User: How can a small protein grip a surface where exposed nonpolar side chains sit among acidic groups and open backbone? The target is the endoribonuclease YbeY, and the binder is an 86-residue minibinder.

Target: MAALDIQISVEAEGWSSEENLAAFATKVLNAAVDFLKREEEQPFPKMPVELSLVFTDDENIREINAEWRDKDKATNVLSFPAFPLEPGGMPGPMLGDIVIARETVEREALELDKSFEDHLTHLLVHGFLHLFGYDHMDEEEAEEMESLETRILAVLGLSDPYAGQEPL

Starting binder: SEALEKAIEYVRERLAELTLQEIYDIFMKLLEEELKEIEDEEEKERLREEYWEAMLQLHRELKEYLREHGESYFAGRGKGGVNFYQ

Predicted complex (target, then binder):
Amino acid sequence: MAALDIQISVEAEGWSSEENLAAFATKVLNAAVDFLKREEEQPFPKMPVELSLVFTDDENIREINAEWRDKDKATNVLSFPAFPLEPGGMPGPMLGDIVIARETVEREALELDKSFEDHLTHLLVHGFLHLFGYDHMDEEEAEEMESLETRILAVLGLSDPYAGQEPL
Amino acid sequence: SEALEKAIEYVRERLAELTLQEIYDIFMKLLEEELKEIEDEEEKERLREEYWEAMLQLHRELKEYLREHGESYFAGRGKGGVNFYQ
């Protein structure tokens, strides 16, 4: 039984087709779900849990960031959990929204010497974990979340995105 | 169930007033009360599925309502992305 019902919105030019993005997101997020179930004992309800993925641009994400987070600037990914879920908690029918900006992902991928797809994969996993209540407000939380990200990405065949970074 | 149908109509009449959290709380409380009166586990599971689908449907209706009225909808304050370190 599929754990996720993924709703895709493409709200900017330059993204691949909605069909391709749905296939990509399904592959990435199903791997994350399987990992969370197996390694973190994350409970899931019997019915699929919905989430919304919005593939947009720097201009739109800047406006969203300003309106909802008081930060008038573009960013790579934003996550809006539908409910205040804590790690390990049972999700409700909706997880929330993930919003990704194409130009920032492209720019960061070049700066990090990563393919666009690899960088997008990391950002999607990062945004997804936020919907389950993982965060990086202190060193312990950040280490836990980053460890999960790295381990999920390894299942997907990607190298550690935090290699060479210092804690904090 | 008849209680579920009444709750659905209550919410539909108040899409301009209710948040997603309030809708969720209404349905979860009602479901909990209805389950107390059911002993058959198979019937309980069918009721849970009915409530689940109703909440999903109303969530979609709420987002559509807000979009049609020129409003964006995101729950609560958002969470930020990854800091770029190299």
């Amino acid at each position: 039984m599929a754990a996720l019902d993924i709703q895709i919105s493409v709200e900017a030019e330059g993204w691949s087709s909605e069909e391709n993005l749905a296939a990509f997101a399904t592959k990435v997020l199903n791997a994350a779900v399987d990992f969370l179930k197996r390694e973190e004992e994350q409970p899931f309800p019997k019915m699929p849990v919905e989430l919304s993925l919005v593939f947009t641009d720097d201009e739109n994400i800047r406006e969203i960031n300003a309106e909802w987070r008081d930060k008038d600037k573009a960013t790579n990914v934003l996550s809006f959990p539908a409910f205040p879920l804590e790690p390990g908690g049972m999700p409700g029918p909706m997880l929330g929204d993930i919003v990704i900006a194409r130009e920032t992902v492209e720019r960061e991928a070049l700066e990090l010497d990563k393919s666009f797809e690899d960088h997008l994969t990391h950002l999607l996993v990062h945004g997804f974990l936020h919907l389950f209540g993982y965060d990086h407000m202190d060193e312990e939380e950040a280490e836990e979340m980053e460890s999960l990200e790295t381990r999920i990405l390894a299942v997907l065949g990607l190298s550690d995105p935090y290699a060479g970074q210092e804690p904090l | 169930s008849e209680a579920l149908e009444k709750a659905i109509e209550y919410v539909r009449e108040r899409l301009a007033e209710l948040t997603l959290q309030e809708i969720y709380d209404i349905f979860m409380k009602l479901l909990e009360e209805e389950l107390k009166e059911i002993e058959d586990e198979e019937e309980k599971e069918r009721l849970r599925e009915e409530y689940w689908e109703a909440m999903l449907q109303l969530h979609r209706e709420l987002k559509e309502y807000l979009r049609e009225h020129g409003e964006s909808y995101f729950a609560g304050r958002g969470k930020g992305g990854v800091n770029f370190y190299q």

Advisor: It has to cover nonpolar surface while giving partners to any polar groups it takes away from water. Every structure here is modelled, and each outcome comes from comparing predicted interfaces, with nothing measured.

User: What does L20N/F74Y do?

Advisor: Binder L20, in the second helix, rests on target A82, F83 and M94, while loop residue F74 lies against target I64, W68, F80, D97 and V99. The mutant comes out ahead in the prediction and becomes the working design. N20 keeps target F83 and hydrogen-bonds to the A82 backbone; Y74 meets target F80 and P81 and hydrogen-bonds to D97. Adding directional bonds to packing probably helps, though neither replacement is isolated.

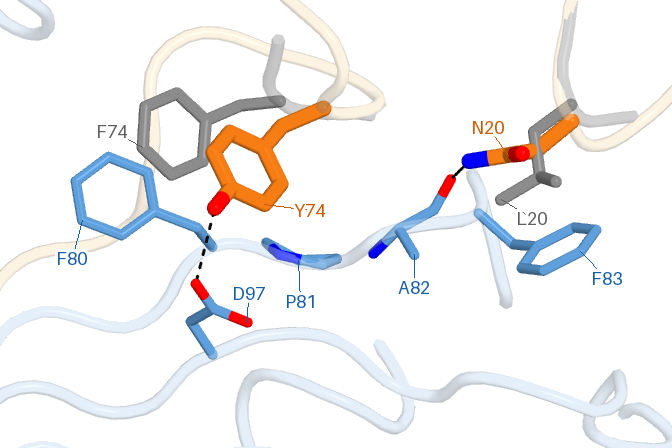
L20N/F74Y near target A82, F83 and D97, with old side chains gray, new ones orange and target residues blue. In every panel, a dashed line is a polar contact in that particular model; the discussion ignores those that don't recur across predictions.

User: And K79E/Q86N?

Advisor: Binder K79 pairs its backbone with target S79, touches P81 and H130, and forms a salt bridge with D135. Binder Q86 only grazes target L168. Predicted affinity rises, so both replacements are kept. E79 still touches target P81 but puts negative charge near D135, and N86 has no stable partner. These contacts do not explain the gain.

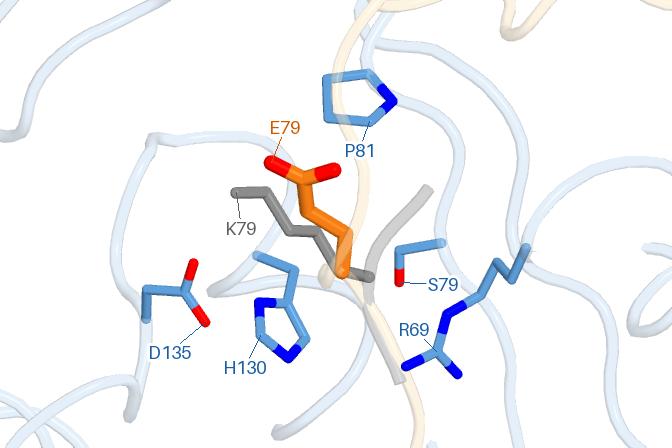
K79E beside target S79, P81, H130 and D135.

User: How does M55L/R77H fare?

Advisor: Binder M55, in the third helix, leans on target P93, and loop residue R77 has no lasting contact. This pair falls far behind in the prediction. L55 still meets target P93, H77 skims target S79 through P81, and binder H59 loses target P93. Branched leucine may fit less well than flexible methionine, but the histidine could also be responsible.

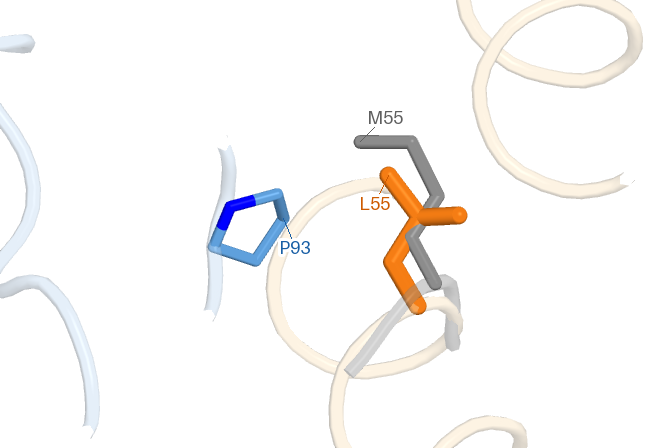
M55L beside target P93.

User: What about E45K/L56F?

Advisor: Both lie in the binder's third helix, where E45 has no firm partner and L56 nestles against target E50, P93 and M94. The replacements are predicted to weaken binding sharply. No reliable bound arrangement emerges, so the new contacts are unknown. The phenyl ring may be too bulky, although the charge reversal could contribute.

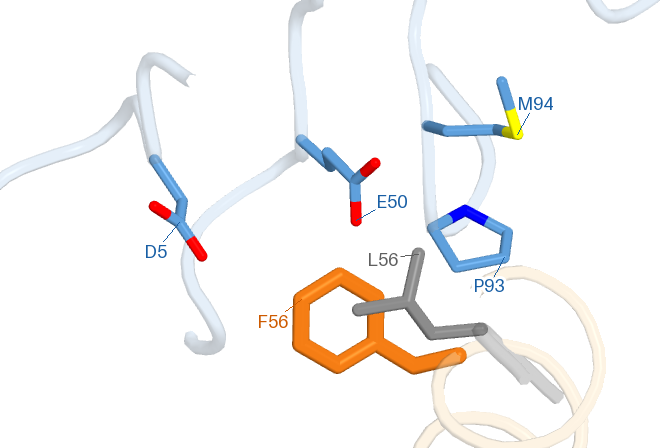
L56F among target D5, E50, P93 and M94.

User: What happens with Y24F/L56Y?

Advisor: Binder Y24, in the second helix, covers target F83 and P93, and L56 touches target E50, P93 and M94. Predicted affinity falls steeply, and again the binder cannot be placed with confidence. Both aromatic replacements at 56 accompany this result, suggesting limited room, but losing the Y24 hydroxyl may matter too.

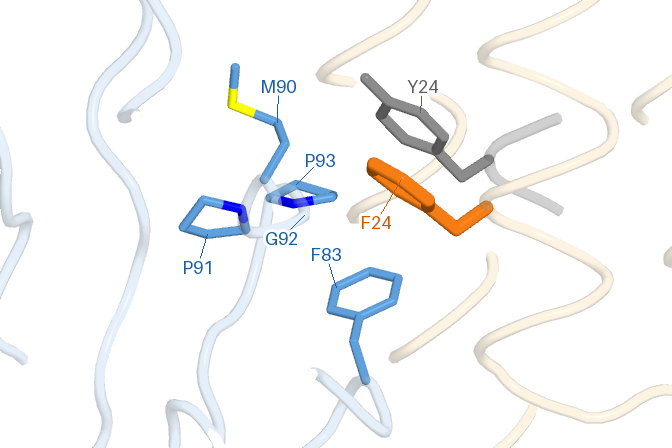
Y24F near target F83, G92 and P93.

User: And N20E/Y85L?

Advisor: Binder N20 bonds to the target's A82 backbone and touches F83, while Y85, in the tail, brushes target E108 and L112. The pair is expected to hurt badly. E20 only skims target A82 and M94, and L85 finds no steady partner. Unlike asparagine, a charged glutamate side chain cannot donate a hydrogen bond, which plausibly explains part of the loss.

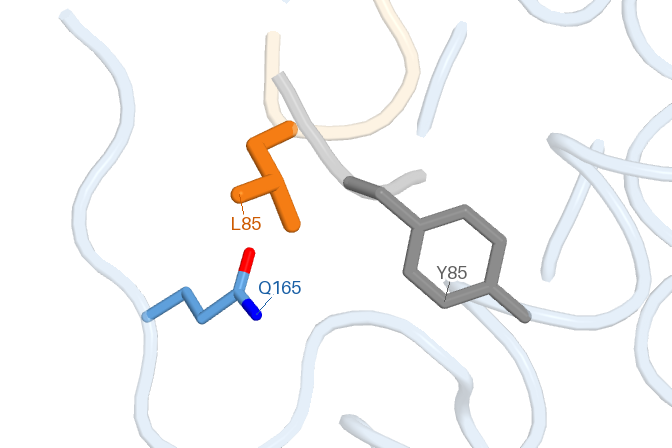
Y85L near target Q165, with the old binder laid onto the new pose.

User: What does W52I/R60Y change?

Advisor: In the third helix, binder W52 spreads over target P45, M47, G92 and P93 and hydrogen-bonds to the P48 backbone. Binder R60 forms a salt bridge with target E50 and touches M94. The mutant comes out far behind in the prediction, with no trustworthy placement. Isoleucine lacks the broad ring and its NH, and tyrosine lacks the charge, so either could remove an anchor.

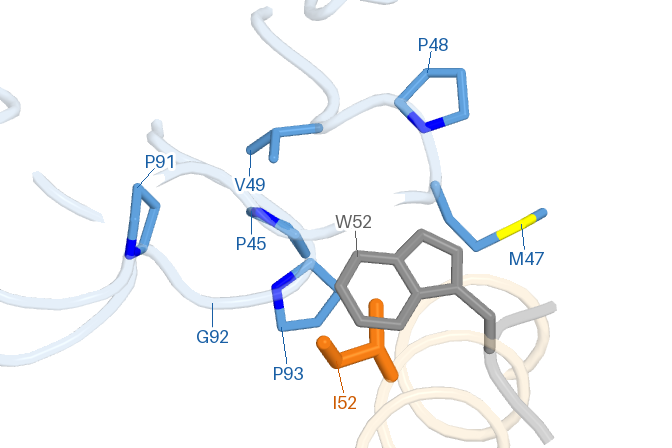
W52I among target P45, M47, P48, G92 and P93.

User: How about R60E/F84L?

Advisor: Binder R60 pairs with target E50, and tail residue F84 sits against target L112, H119, H122 and L123. Predicted affinity falls a long way. The binder shifts, E60 faces the like charge of target E50, and L84 holds no stable contact. Repulsion and lost packing are both reasonable causes.

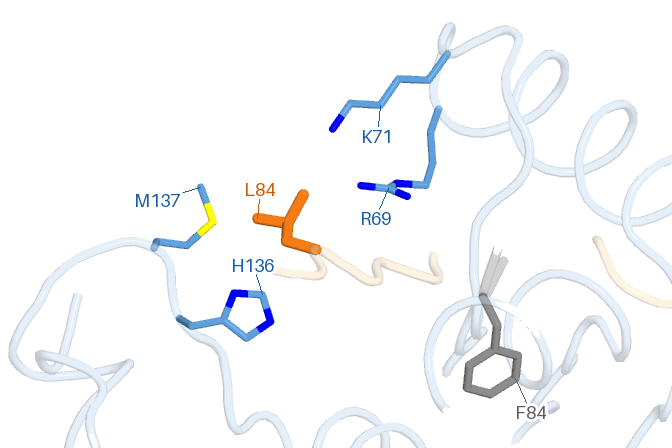
F84L near target R69, K71, H136 and M137, with the old binder overlaid on the new pose.

User: And Y24W/E79V?

Advisor: Binder Y24 lies on target F83 and P93, and E79 touches target P81 close to D135. Together the replacements are predicted to weaken binding greatly. Yet W24 adds target G92, and V79 gains target H130 and a backbone bond with S79. Binder W52, however, loses its bond to target P48. The larger ring may disturb that neighboring anchor, though the contacts do not settle it.

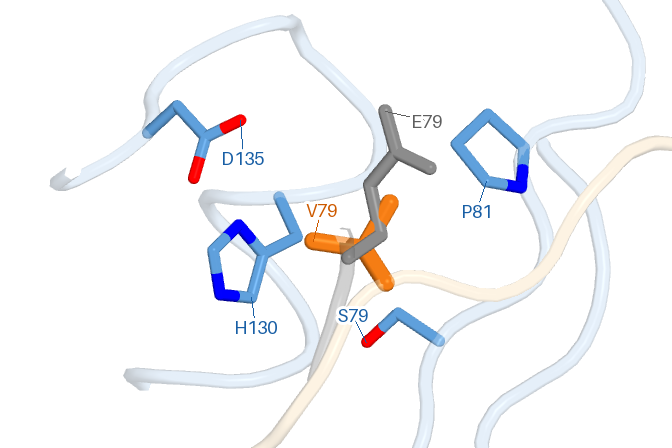
E79V beside target S79, P81, H130 and D135.

User: What comes of H59L/V82L?

Advisor: Binder H59, in the third helix, contacts target F83, P93 and M94. In the tail, V82 touches target L123 and H126, and its backbone bonds to N76. This mutant is predicted to strengthen binding and becomes the working design. L59 keeps the same partners, while L82 retains only target H126. Leucine probably suits the nonpolar patch better than histidine does, but its effect cannot be separated from that of V82L.

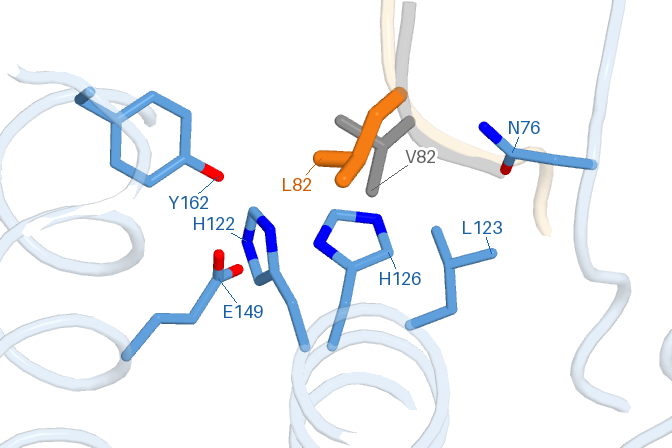
V82L near target N76, L123 and H126.

User: What about Q21E/E79K?

Advisor: Binder Q21 lightly contacts target F83 and P84, and E79 now just grazes target L78. Predicted affinity is about unchanged, and the working design stays. The binder repositions, with E21 against target P84 and K79 lacking a regular partner. Charge at 79 seems to matter little here, unless the two effects cancel.

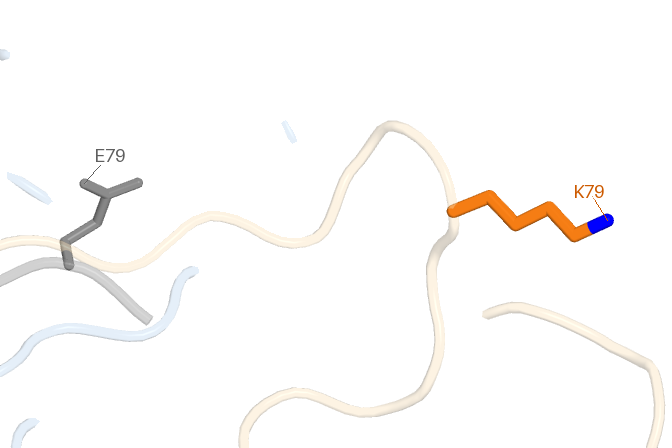
E79K in overlay, with no target residue close enough to draw.

User: And N20I/G80H?

Advisor: Binder N20 holds the target's A82 backbone and F83, while loop residue G80 brushes target T75 and L78. The prediction puts this mutant far behind. I20 keeps target F83 but loses the hydrogen bond, H80 settles on nothing, and binder L59 loses target F83. The missing bond may be costly, as may the loss of glycine's backbone freedom.

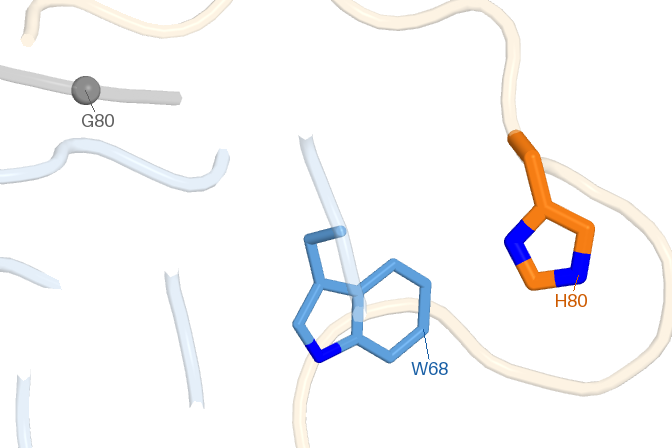
G80H in overlay near target W68.

User: How does R60E/L82A do?

Advisor: Binder R60 has its salt bridge to target E50, and L82 rests on target H126. The pair is expected to hurt. In a shifted pose, E60 sits against target E50, while binder A82 pairs its backbone with target S79. Repulsion between the glutamates is a likely cost, consistent with the earlier R60E mutant.

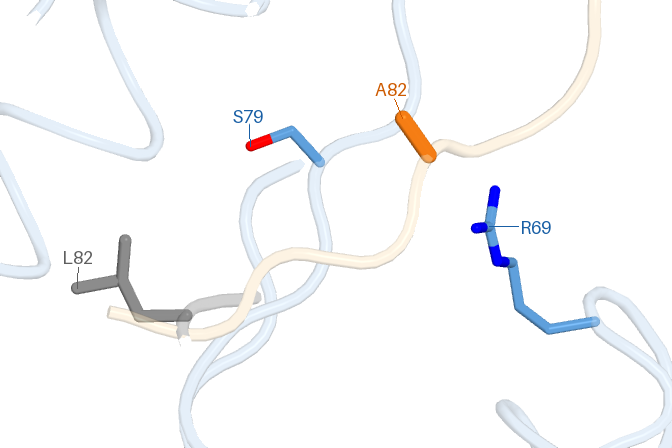
L82A in overlay near target R69 and S79.

User: What does N20F/Q21F give?

Advisor: Binder N20 bonds to the target's A82 backbone and meets F83, and Q21 skims target F83 and P84. Predicted affinity falls sharply. F20 lies on target M94 and F21 on target P84, while binder L56 loses target M94. The added nonpolar bulk apparently fails to make up for the hydrogen bond and may crowd existing packing.

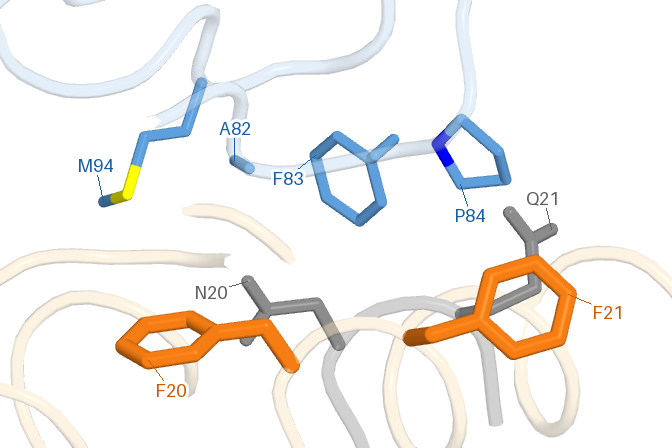
N20F/Q21F near target A82, F83, P84 and M94.

User: And R60G/R67A?

Advisor: Binder R60 pairs with target E50, and R67, further along the helix, just reaches target E11. The mutant comes out behind in the prediction. The pose moves, G60 only grazes target M94, A67 has no lasting contact, and binder L59 loses target P93. Losing the salt bridge is a cause common to every replacement at 60, and so a plausible one; glycine may also loosen the helix.

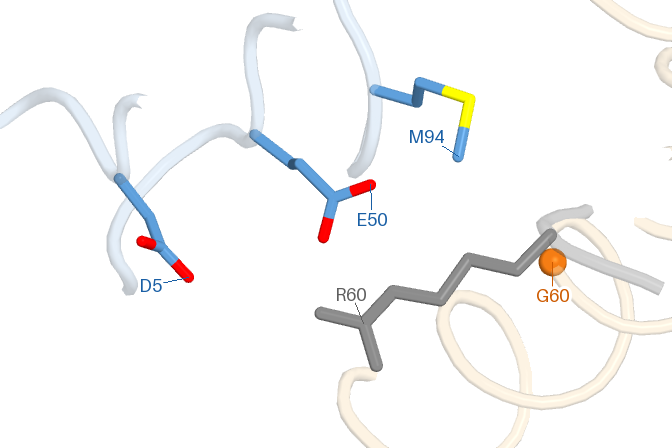
R60G near target D5, E50 and M94.

User: What happens with N83K/F84V?

Advisor: Neither binder N83 nor F84 has a stable target contact in the working design. The replacements are expected to help, and both are kept. The pose shifts: K83 forms a salt bridge with target D135, V84 lies against target R69 and F80, and binder Y74 gains target A82, M94 and G96. The tail seems to find a better seat, though neither replacement can take sole credit.

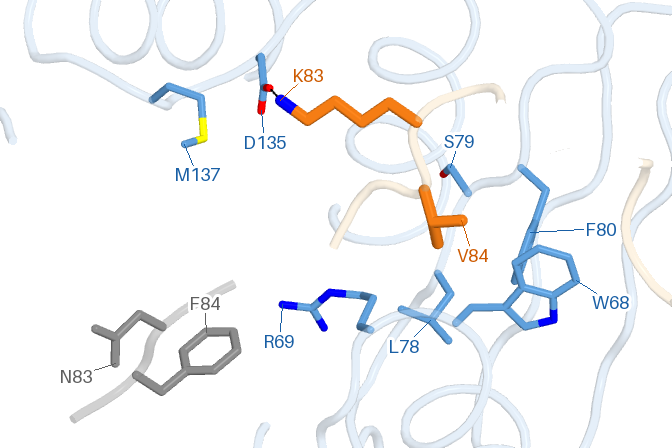
N83K/F84V in overlay near target R69, F80 and D135.

User: Which design is best overall?

Advisor: It carries L20N/H59L/F74Y/K79E/V82L/N83K/F84V/Q86N and comes out far ahead of the start in the prediction, with a confidently modelled interface.

Final binder: SEALEKAIEYVRERLAELTNQEIYDIFMKLLEEELKEIEDEEEKERLREEYWEAMLQLLRELKEYLREHGESYYAGRGEGGLKVYN

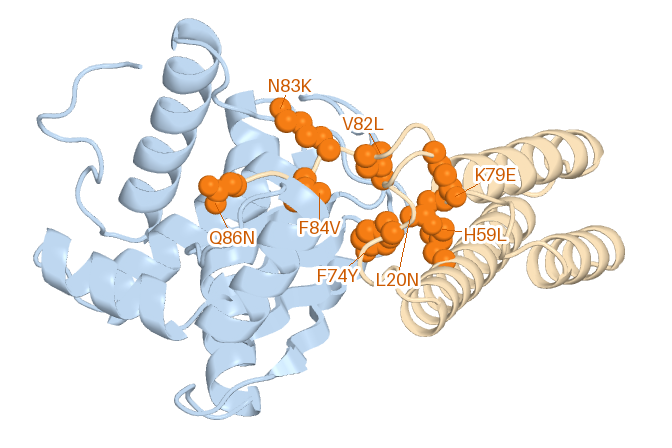
The final complex, with the target pale blue, the binder pale orange and side chains that differ from the start as orange spheres.

User: What does this target want from a binder?

Advisor: Because the replacements come in pairs, preferences at single positions are inferences. The predictions favor nonpolar cover over target F83, P93 and M94, supplied by binder Y24, M55, L56 and L59, with the broad ring of W52 alongside. They favor hydrogen-bond donors at binder N20, W52 and Y74, facing the target's A82 backbone, P48 backbone and D97 respectively. Target acids are met by positive side chains: D5 and E50 by binder R60, D97 by K63, and D135 by K83.

In the final model, binder Y73 covers target I64, W68 and F80, V84 adds compact packing, and the Y85 and N86 backbones make hydrogen bonds, although the tail's placement varies between designs. The predictions disfavor mutants that put aromatic rings at binder position 56, remove the amide at 20 or the positive charge at 60, or replace Y24, W52, M55 or G80.